# Side-chain replacements in a minibinder against a DUF2283 domain-containing protein

The binder covered a surface of the DUF2283 domain-containing protein built mainly from β-strands, where acidic side chains lay among valines and leucines, with loops at the margins. All structures and binding effects described here were computed, not measured.

Target sequence: MKIEYDSKHDLMNIEFLPGEPIVDSLEVNGVVIDYGKDGKIVSIEILDASERTQKDPLGKLDFSVIRDAVAV

Starting binder, 93 residues: GKEEIARELRELLEKIVDDPSSENFLAARRFMKNNGVPMEFIYDVYKAWSALKKVVDAAEANGGEDGGLEDVVEARAAFADFVDEFIEELLRQ

A model of the two together, with the target as the first chain:
């Protein structure tokens, strides 16, 4: 999984399945969802990304994984 | 190879000249992503498509007034010139 921000082009990209061929895409208001076979999401691309946040997309990034705390 | 990629990509981009729909843009974008074309090239296509689409959409909203038709003709020619330059640059890689 790859998360990148291209500041030259103001583009945020989330690649879930790098290298998977894209067979279909959907664009809604500058958000592009790429689909592979079987309807899996290959990537999500957000155009004009800085316009969608109150701050620089790279200025503050909170990333967390919320897990069920299952005892071994 | 590159030459085959460039030929197919030109065909996809030339469909945008006549019909700058999201579907035609996304088909070209999808082809570029599937063939590993660098993001810089994909972004250049996005900007050129957006500029053409804005002109065509504005002309359609105005019911095809004379000024709007002239703008569309100019925008289509500009996009066709962009395609020629874009393919040349892609082949120089």
């Amino acid at each position: 999984m790859k998360i990148e921000y291209d500041s030259k082009h103001d583009l945020m990209n989330i690649e879930f399945l790098p290298g998977e061929p894209i067979v279909d895409s959907l664009e809604v208001n500058g958000v592009v969802i790429d689909y592979g076979k079987d309807g899996k999401i290959v990537s999500i691309e957000i155009l004009d990304a800085s316009e969608r946040t109150q701050k620089d997309p790279l200025g503050k990034l909170d990333f967390s994984v919320i897990r069920d705390a299952v005892a071994v | 190879g590159k030459e085959e990629i460039a030929r197919e990509l030109r065909e996809l981009l030339e469909k945008i000249v006549d019909d700058p729909s999201s579907e035609n843009f996304l088909a070209a974008r999808r082809f570029m992503k599937n063939n590993g074309v660098p993001m810089e090239f994909i972004y250049d296509v996005y900007k050129a498509w957006s500029a053409l689409k804005k002109v065509v959409d504005a002309a359609e909203a105005n019911g095809g007034e004379d000024g709007g038709l002239e703008d569309v003709v100019e925008a289509r020619a500009a996009f066709a010139d962009f395609v020629d330059e874009f393919i040349e640059e892609l082949l120089r890689q």

Helices 2 and 3 of the binder faced the target. Each variant was made from, and compared with, the best design up to that point, called the working design.

## Leu26Val

Leu26Val, in helix 2, outperformed the starting binder in silico and became the working design. Leucine had rested against target Ser25, Leu26, Glu27 and Val32. Valine kept Ser25 and Glu27, while binder Trp49 gained contact with Glu27 and binder Asn34 left target Pro21. A smaller side chain may have let its neighbours settle against the strand.

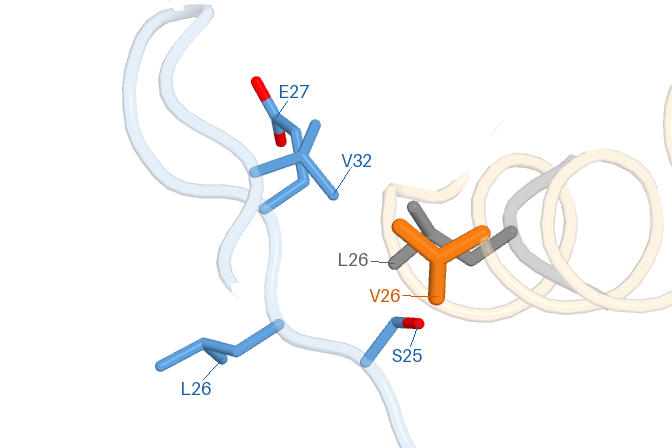
Leu26Val, with the old side chain in gray, the new one in orange, and target Ser25, Leu26, Glu27 and Val32 in blue. Dashes in these pictures mark polar contacts in a single prediction; the text goes by what most predictions agree on, which may be fewer bonds.

## Tyr43Val

In helix 3, Tyr43Val ranked about level with the working design and was not kept. Valine touched target His9 as tyrosine had, and binder Glu40 also reached that histidine.

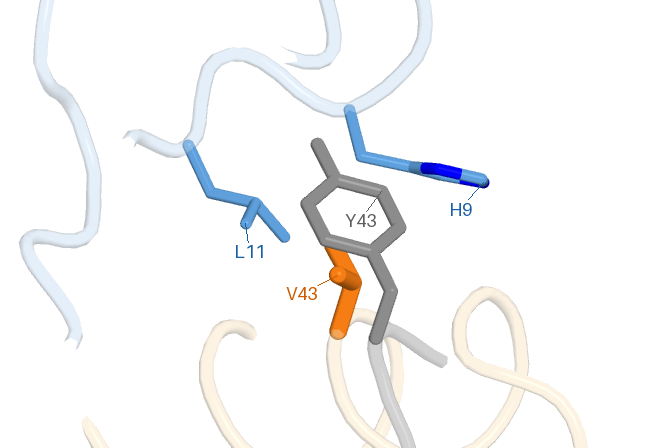
Tyr43Val beside target His9 and Leu11.

## Val26Trp

The Val26Trp variant came out far behind in the prediction. Valine had fitted against target Ser25 and Glu27, but tryptophan yielded no reliable binding arrangement. The indole was probably too bulky for this spot.

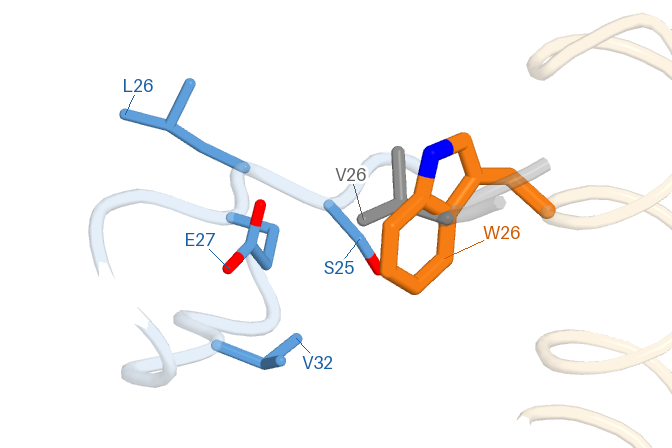
Val26Trp with target Ser25, Leu26, Glu27 and Val32.

## Ser22Asn

Ser22Asn, in helix 2, ranked far worse. Serine had lain against target Glu27 and hydrogen-bonded to it, whereas the variant could not be placed with confidence. Asparagine can also donate hydrogen bonds, so its greater size may have been the problem.

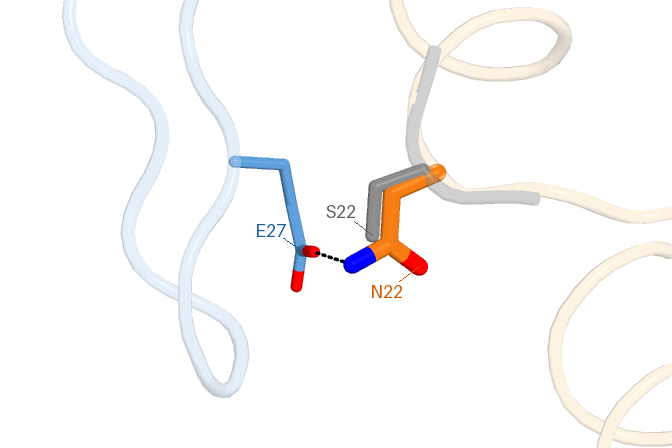
Ser22Asn and target Glu27.

## Asn34Leu

The ranking hardly moved with Asn34Leu, so asparagine stayed. It had touched target Ile22 and hydrogen-bonded to its backbone. Leucine found no lasting partner, and binder Arg30 and Lys33 lost contact with target Asp24 and Ile22, respectively. These interactions apparently contributed little.

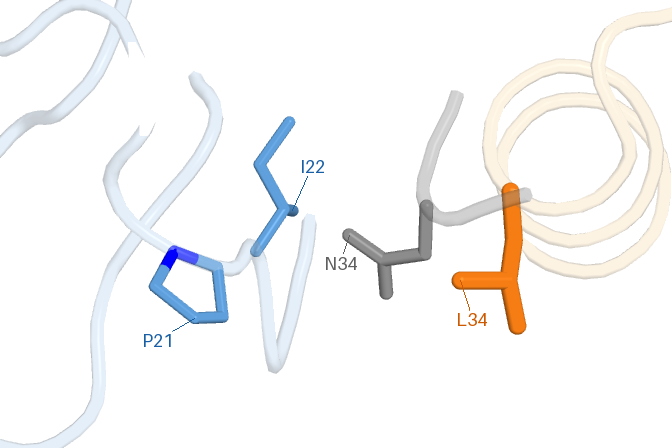
Asn34Leu near target Pro21 and Ile22.

## Val26Tyr

Val26Tyr underperformed by a wide margin in silico. The ring kept target Glu27 and exchanged Ser25 for Val32, but hydrogen bonds from binder Ser22 to target Glu27 and from binder Tyr46 to target Asp48 disappeared. Together with the leucine and tryptophan results, this suggested that bulk here disturbed the surrounding fit.

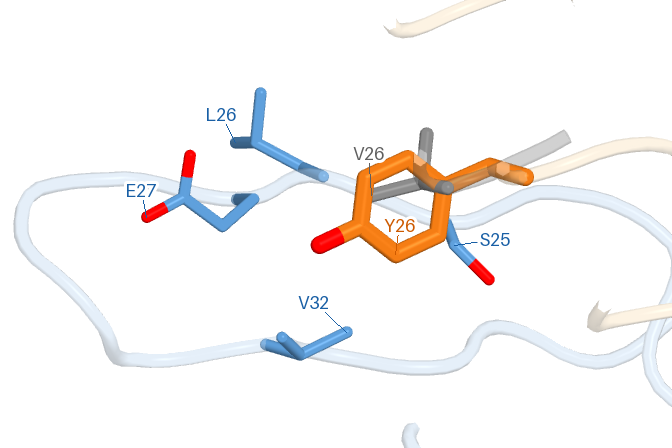
Val26Tyr facing target Ser25, Leu26, Glu27 and Val32.

## Phe25Lys

With Phe25Lys, the binder ranked worse. Phenylalanine had leaned on target Glu27, and lysine formed a salt bridge with it instead. Despite gains elsewhere, binder Ser22 lost its hydrogen bond to Glu27, Val26 its contact with it, and Tyr46 its bond to target Asp48. The new charge pair seemingly did not repay those losses.

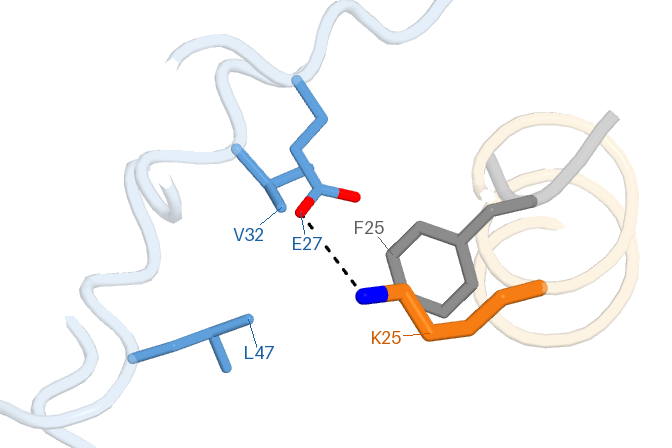
Phe25Lys with target Glu27, Val32 and Leu47.

## Arg29His

Arg29His came out ahead in the prediction and was carried forward. From helix 2, arginine had covered target Val32 and formed salt bridges with Asp34 and Glu45, whereas histidine only hydrogen-bonded to Glu45. Binder Tyr46 lost its bond to target Asp48, but binder Lys33 gained a hydrogen bond to target Ser43 and a salt bridge with Glu45. The shorter residue may have made room for this lysine, one helical turn away.

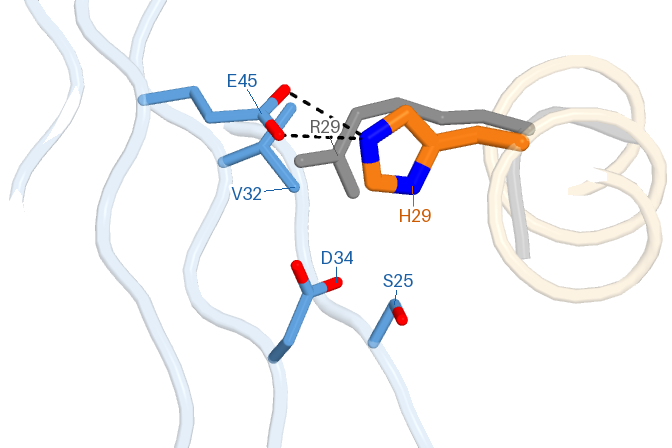
Arg29His among target Ser25, Val32, Asp34 and Glu45.

## His29Asn

His29Asn performed about the same in silico, and histidine was retained. Asparagine preserved the hydrogen bond to target Glu45, suggesting that a modest polar side chain sufficed without a ring.

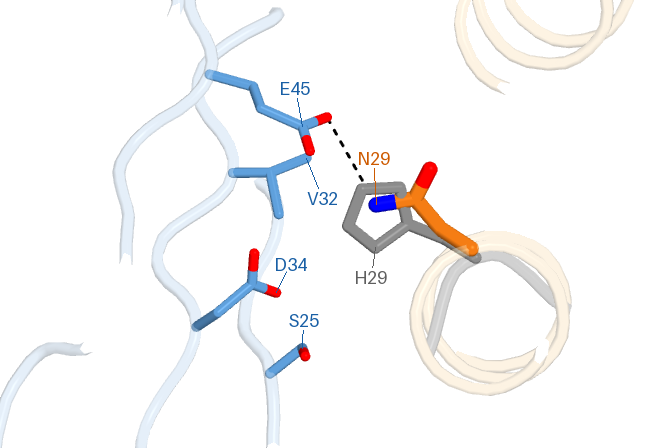
His29Asn with target Ser25, Val32, Asp34 and Glu45.

## Phe25Tyr

Adding a hydroxyl through Phe25Tyr put the variant behind in the prediction. The ring left target Glu27 and only grazed Val32. Binder His29 shifted from target Glu45 to Asp34 and Val32, and binder Lys47 gained a salt bridge with target Asp48. The hydroxyl may have prevented the ring from sitting as phenylalanine did.

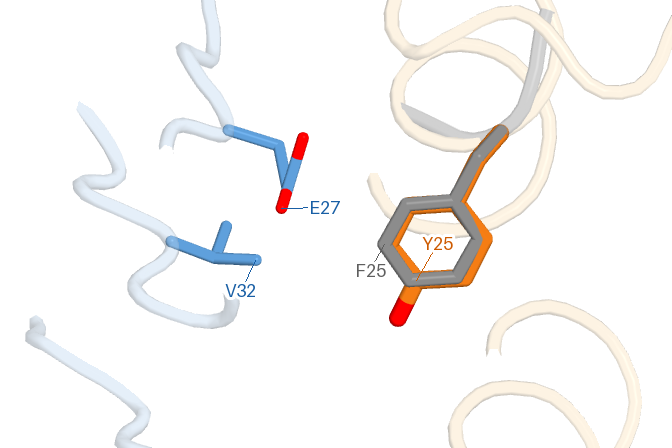
Phe25Tyr beside target Glu27 and Val32.

## Lys33Gln

The Lys33Gln replacement underperformed in silico. Glutamine still touched target Ile22, but the salt bridges with Asp34 and Glu45 became hydrogen bonds, and the bond to Ser43 was lost. This acidic pair appeared to prefer a positive charge to a neutral amide.

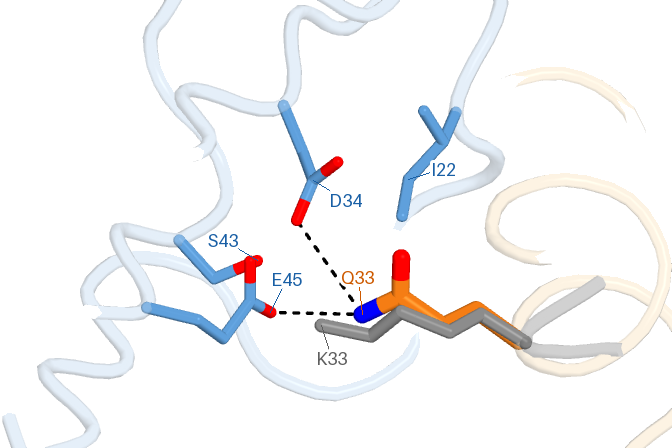
Lys33Gln with target Ile22, Asp34, Ser43 and Glu45.

## Met39Lys

Met39Lys, in helix 3, ranked better and joined the working design. Methionine had only brushed target Glu45, while lysine formed salt bridges with target Glu4 and Glu15. Their attraction presumably outweighed repulsion from nearby target Lys2.

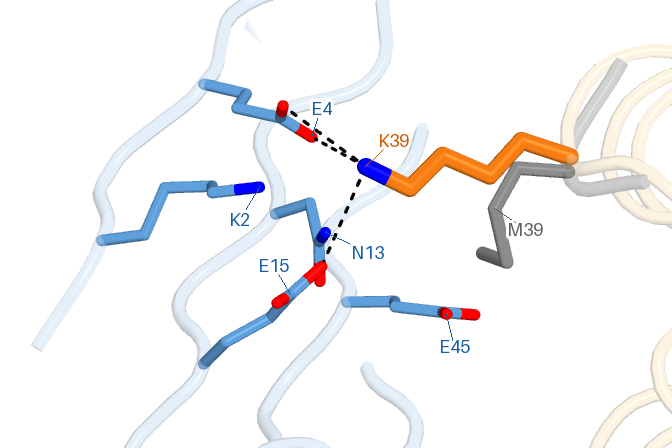
Met39Lys among target Lys2, Glu4, Asn13, Glu15 and Glu45.

## Ser22Tyr

The prediction placed Ser22Tyr behind the working design. Tyrosine lay against target Glu27 without serine's hydrogen bond. Binder Tyr46 picked up a bond to Glu27 but left target Leu11, and binder Val26 lost Glu27. As with asparagine, a larger residue seemed a poor substitute for serine.

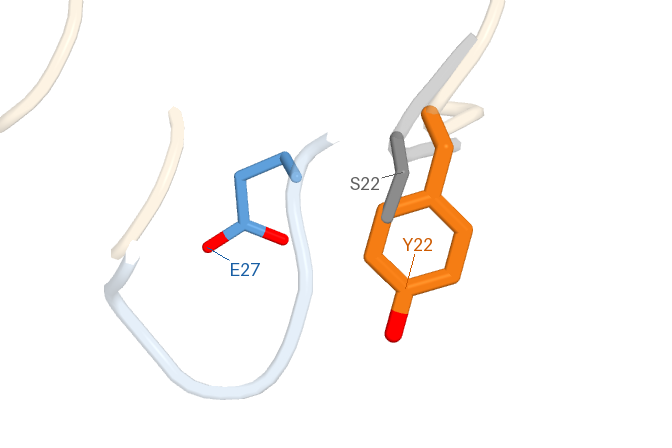
Ser22Tyr next to target Glu27.

## Tyr43Asn

Tyr43Asn ranked worse. By this stage, tyrosine contacted target Asp6, His9 and Leu11 and hydrogen-bonded to Asn13. Asparagine kept His9 and Leu11 and bonded to Asp6, but lost Asn13, while binder Lys39 lost its salt bridge with target Glu4. Tyrosine's reach may have mattered more now than when valine was tried.

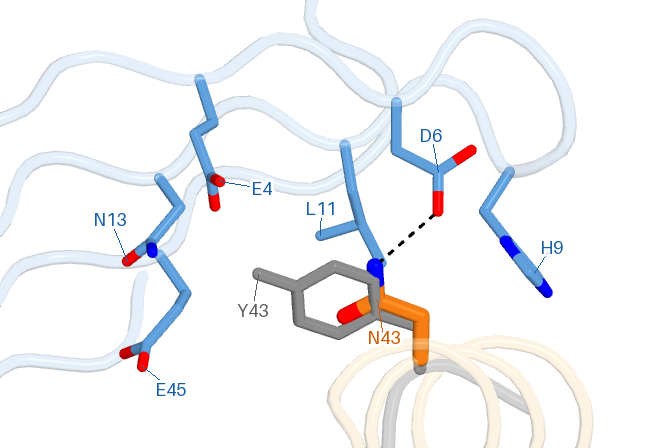
Tyr43Asn with target Glu4, Asp6, His9, Leu11 and Asn13.

## Phe25Ala

Phe25Ala underperformed the working design in silico. The ring had spanned target Glu27 and Val32, and alanine held no consistent contact. Binder His29 gained target Val32 and Asp34, apparently too little to offset the missing ring.

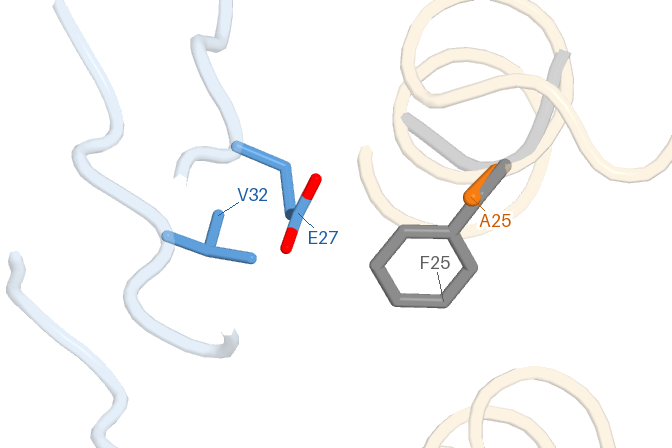
Phe25Ala opposite target Glu27 and Val32.

## Trp49Leu

Trp49Leu, in helix 3, fell far behind in the prediction. Tryptophan had rested on target Glu27, while leucine made no persistent contact. Binder Tyr46 also lost its packing and backbone hydrogen bond at target Gly30, and binder His29 switched its bond from target Glu45 to Asp34. The indole may have both covered the target and supported Tyr46.

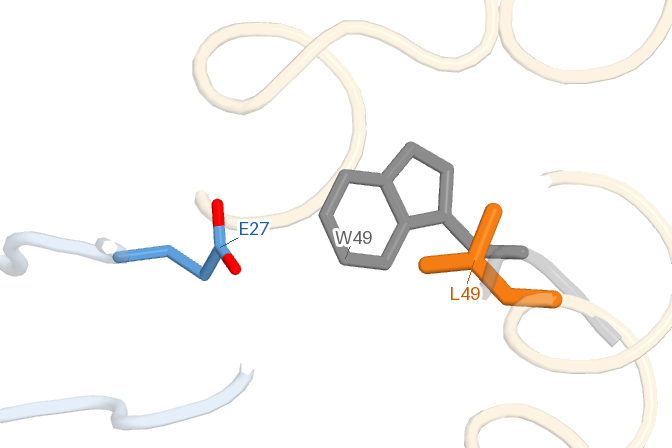
Trp49Leu and target Glu27.

## Tyr43Gln

The Tyr43Gln variant ranked far worse. Glutamine touched and hydrogen-bonded to target His9 but gave up Asp6, Leu11 and Asn13. Along helix 3, binder Tyr46 lost target Val32, binder Lys47 lost target Leu47, and binder Lys54 lost its salt bridge with target Asp48. These wider losses could explain why it fared worse than asparagine.

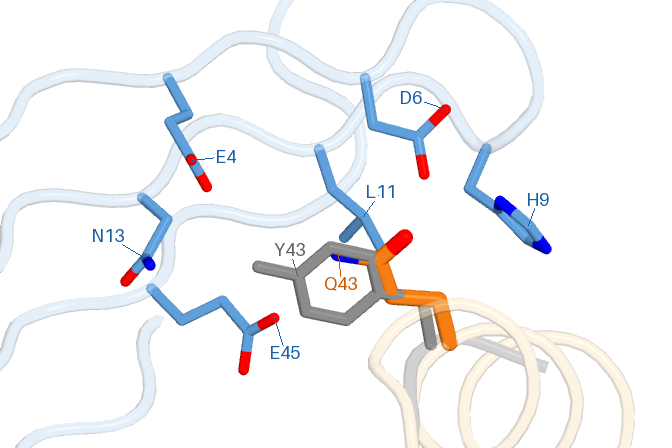
Tyr43Gln near target Asp6, His9, Leu11 and Asn13.

## His29Asn with Lys39 present

Repeated in the newer working design, His29Asn again came out about even and was not adopted. Either side chain hydrogen-bonded to target Glu45.

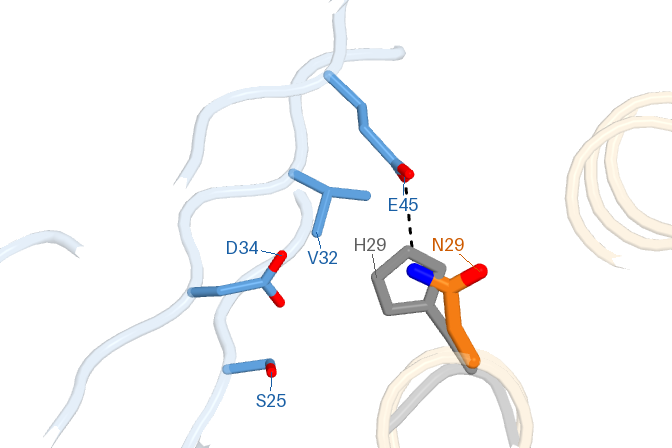
His29Asn facing target Ser25, Val32, Asp34 and Glu45.

## Lys47Met

Lys47Met left the ranking essentially unchanged, and lysine remained. Methionine kept the contact with target His9 but lost target Leu47. Neither that contact nor the charge appeared essential.

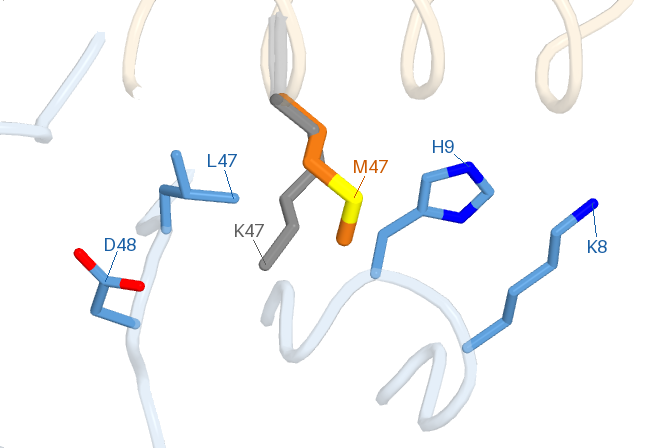
Lys47Met with target Lys8, His9, Leu47 and Asp48.

## Leu26Val + Arg29His + Met39Lys

The best design overall carried Leu26Val + Arg29His + Met39Lys. It ranked far better than the starting binder, and its interface was predicted with confidence.

Final sequence: GKEEIARELRELLEKIVDDPSSENFVAAHRFMKNNGVPKEFIYDVYKAWSALKKVVDAAEANGGEDGGLEDVVEARAAFADFVDEFIEELLRQ

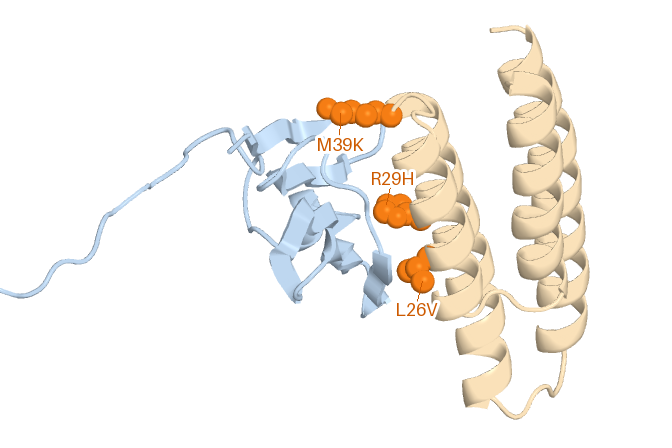
The final complex, with the target in pale blue, the binder in pale orange, and the side chains from Leu26Val + Arg29His + Met39Lys as orange spheres.

## What this target wants from a binder

Around target Glu27, the predictions favored a close fit of shapes: a small hydrogen-bonding serine at binder position 22, phenylalanine at 25, compact valine at 26 and tryptophan at 49. They disfavored larger residues at 22, aromatic ones at 26, leucine at 49, and lysine, tyrosine or alanine at 25.

Positive charge was favored at specific sites, with binder Lys33 facing target Asp34 and Glu45, and binder Lys39 facing target Glu4 and Glu15. At binder position 29, a shorter polar residue, histidine or asparagine, was preferred to arginine, so a salt bridge alone did not guarantee a better ranking on this acidic surface.

In the final interface, the predictions favored keeping binder Tyr43 over target Asp6, His9, Leu11 and Asn13 and avoiding amide side chains there, although valine had been tolerated earlier. Binder Tyr46 lay across target Leu11, Val32 and Leu47 but was never replaced, so its importance remained untested. Binder positions 34 and 47 each accepted a hydrophobic replacement with little predicted effect.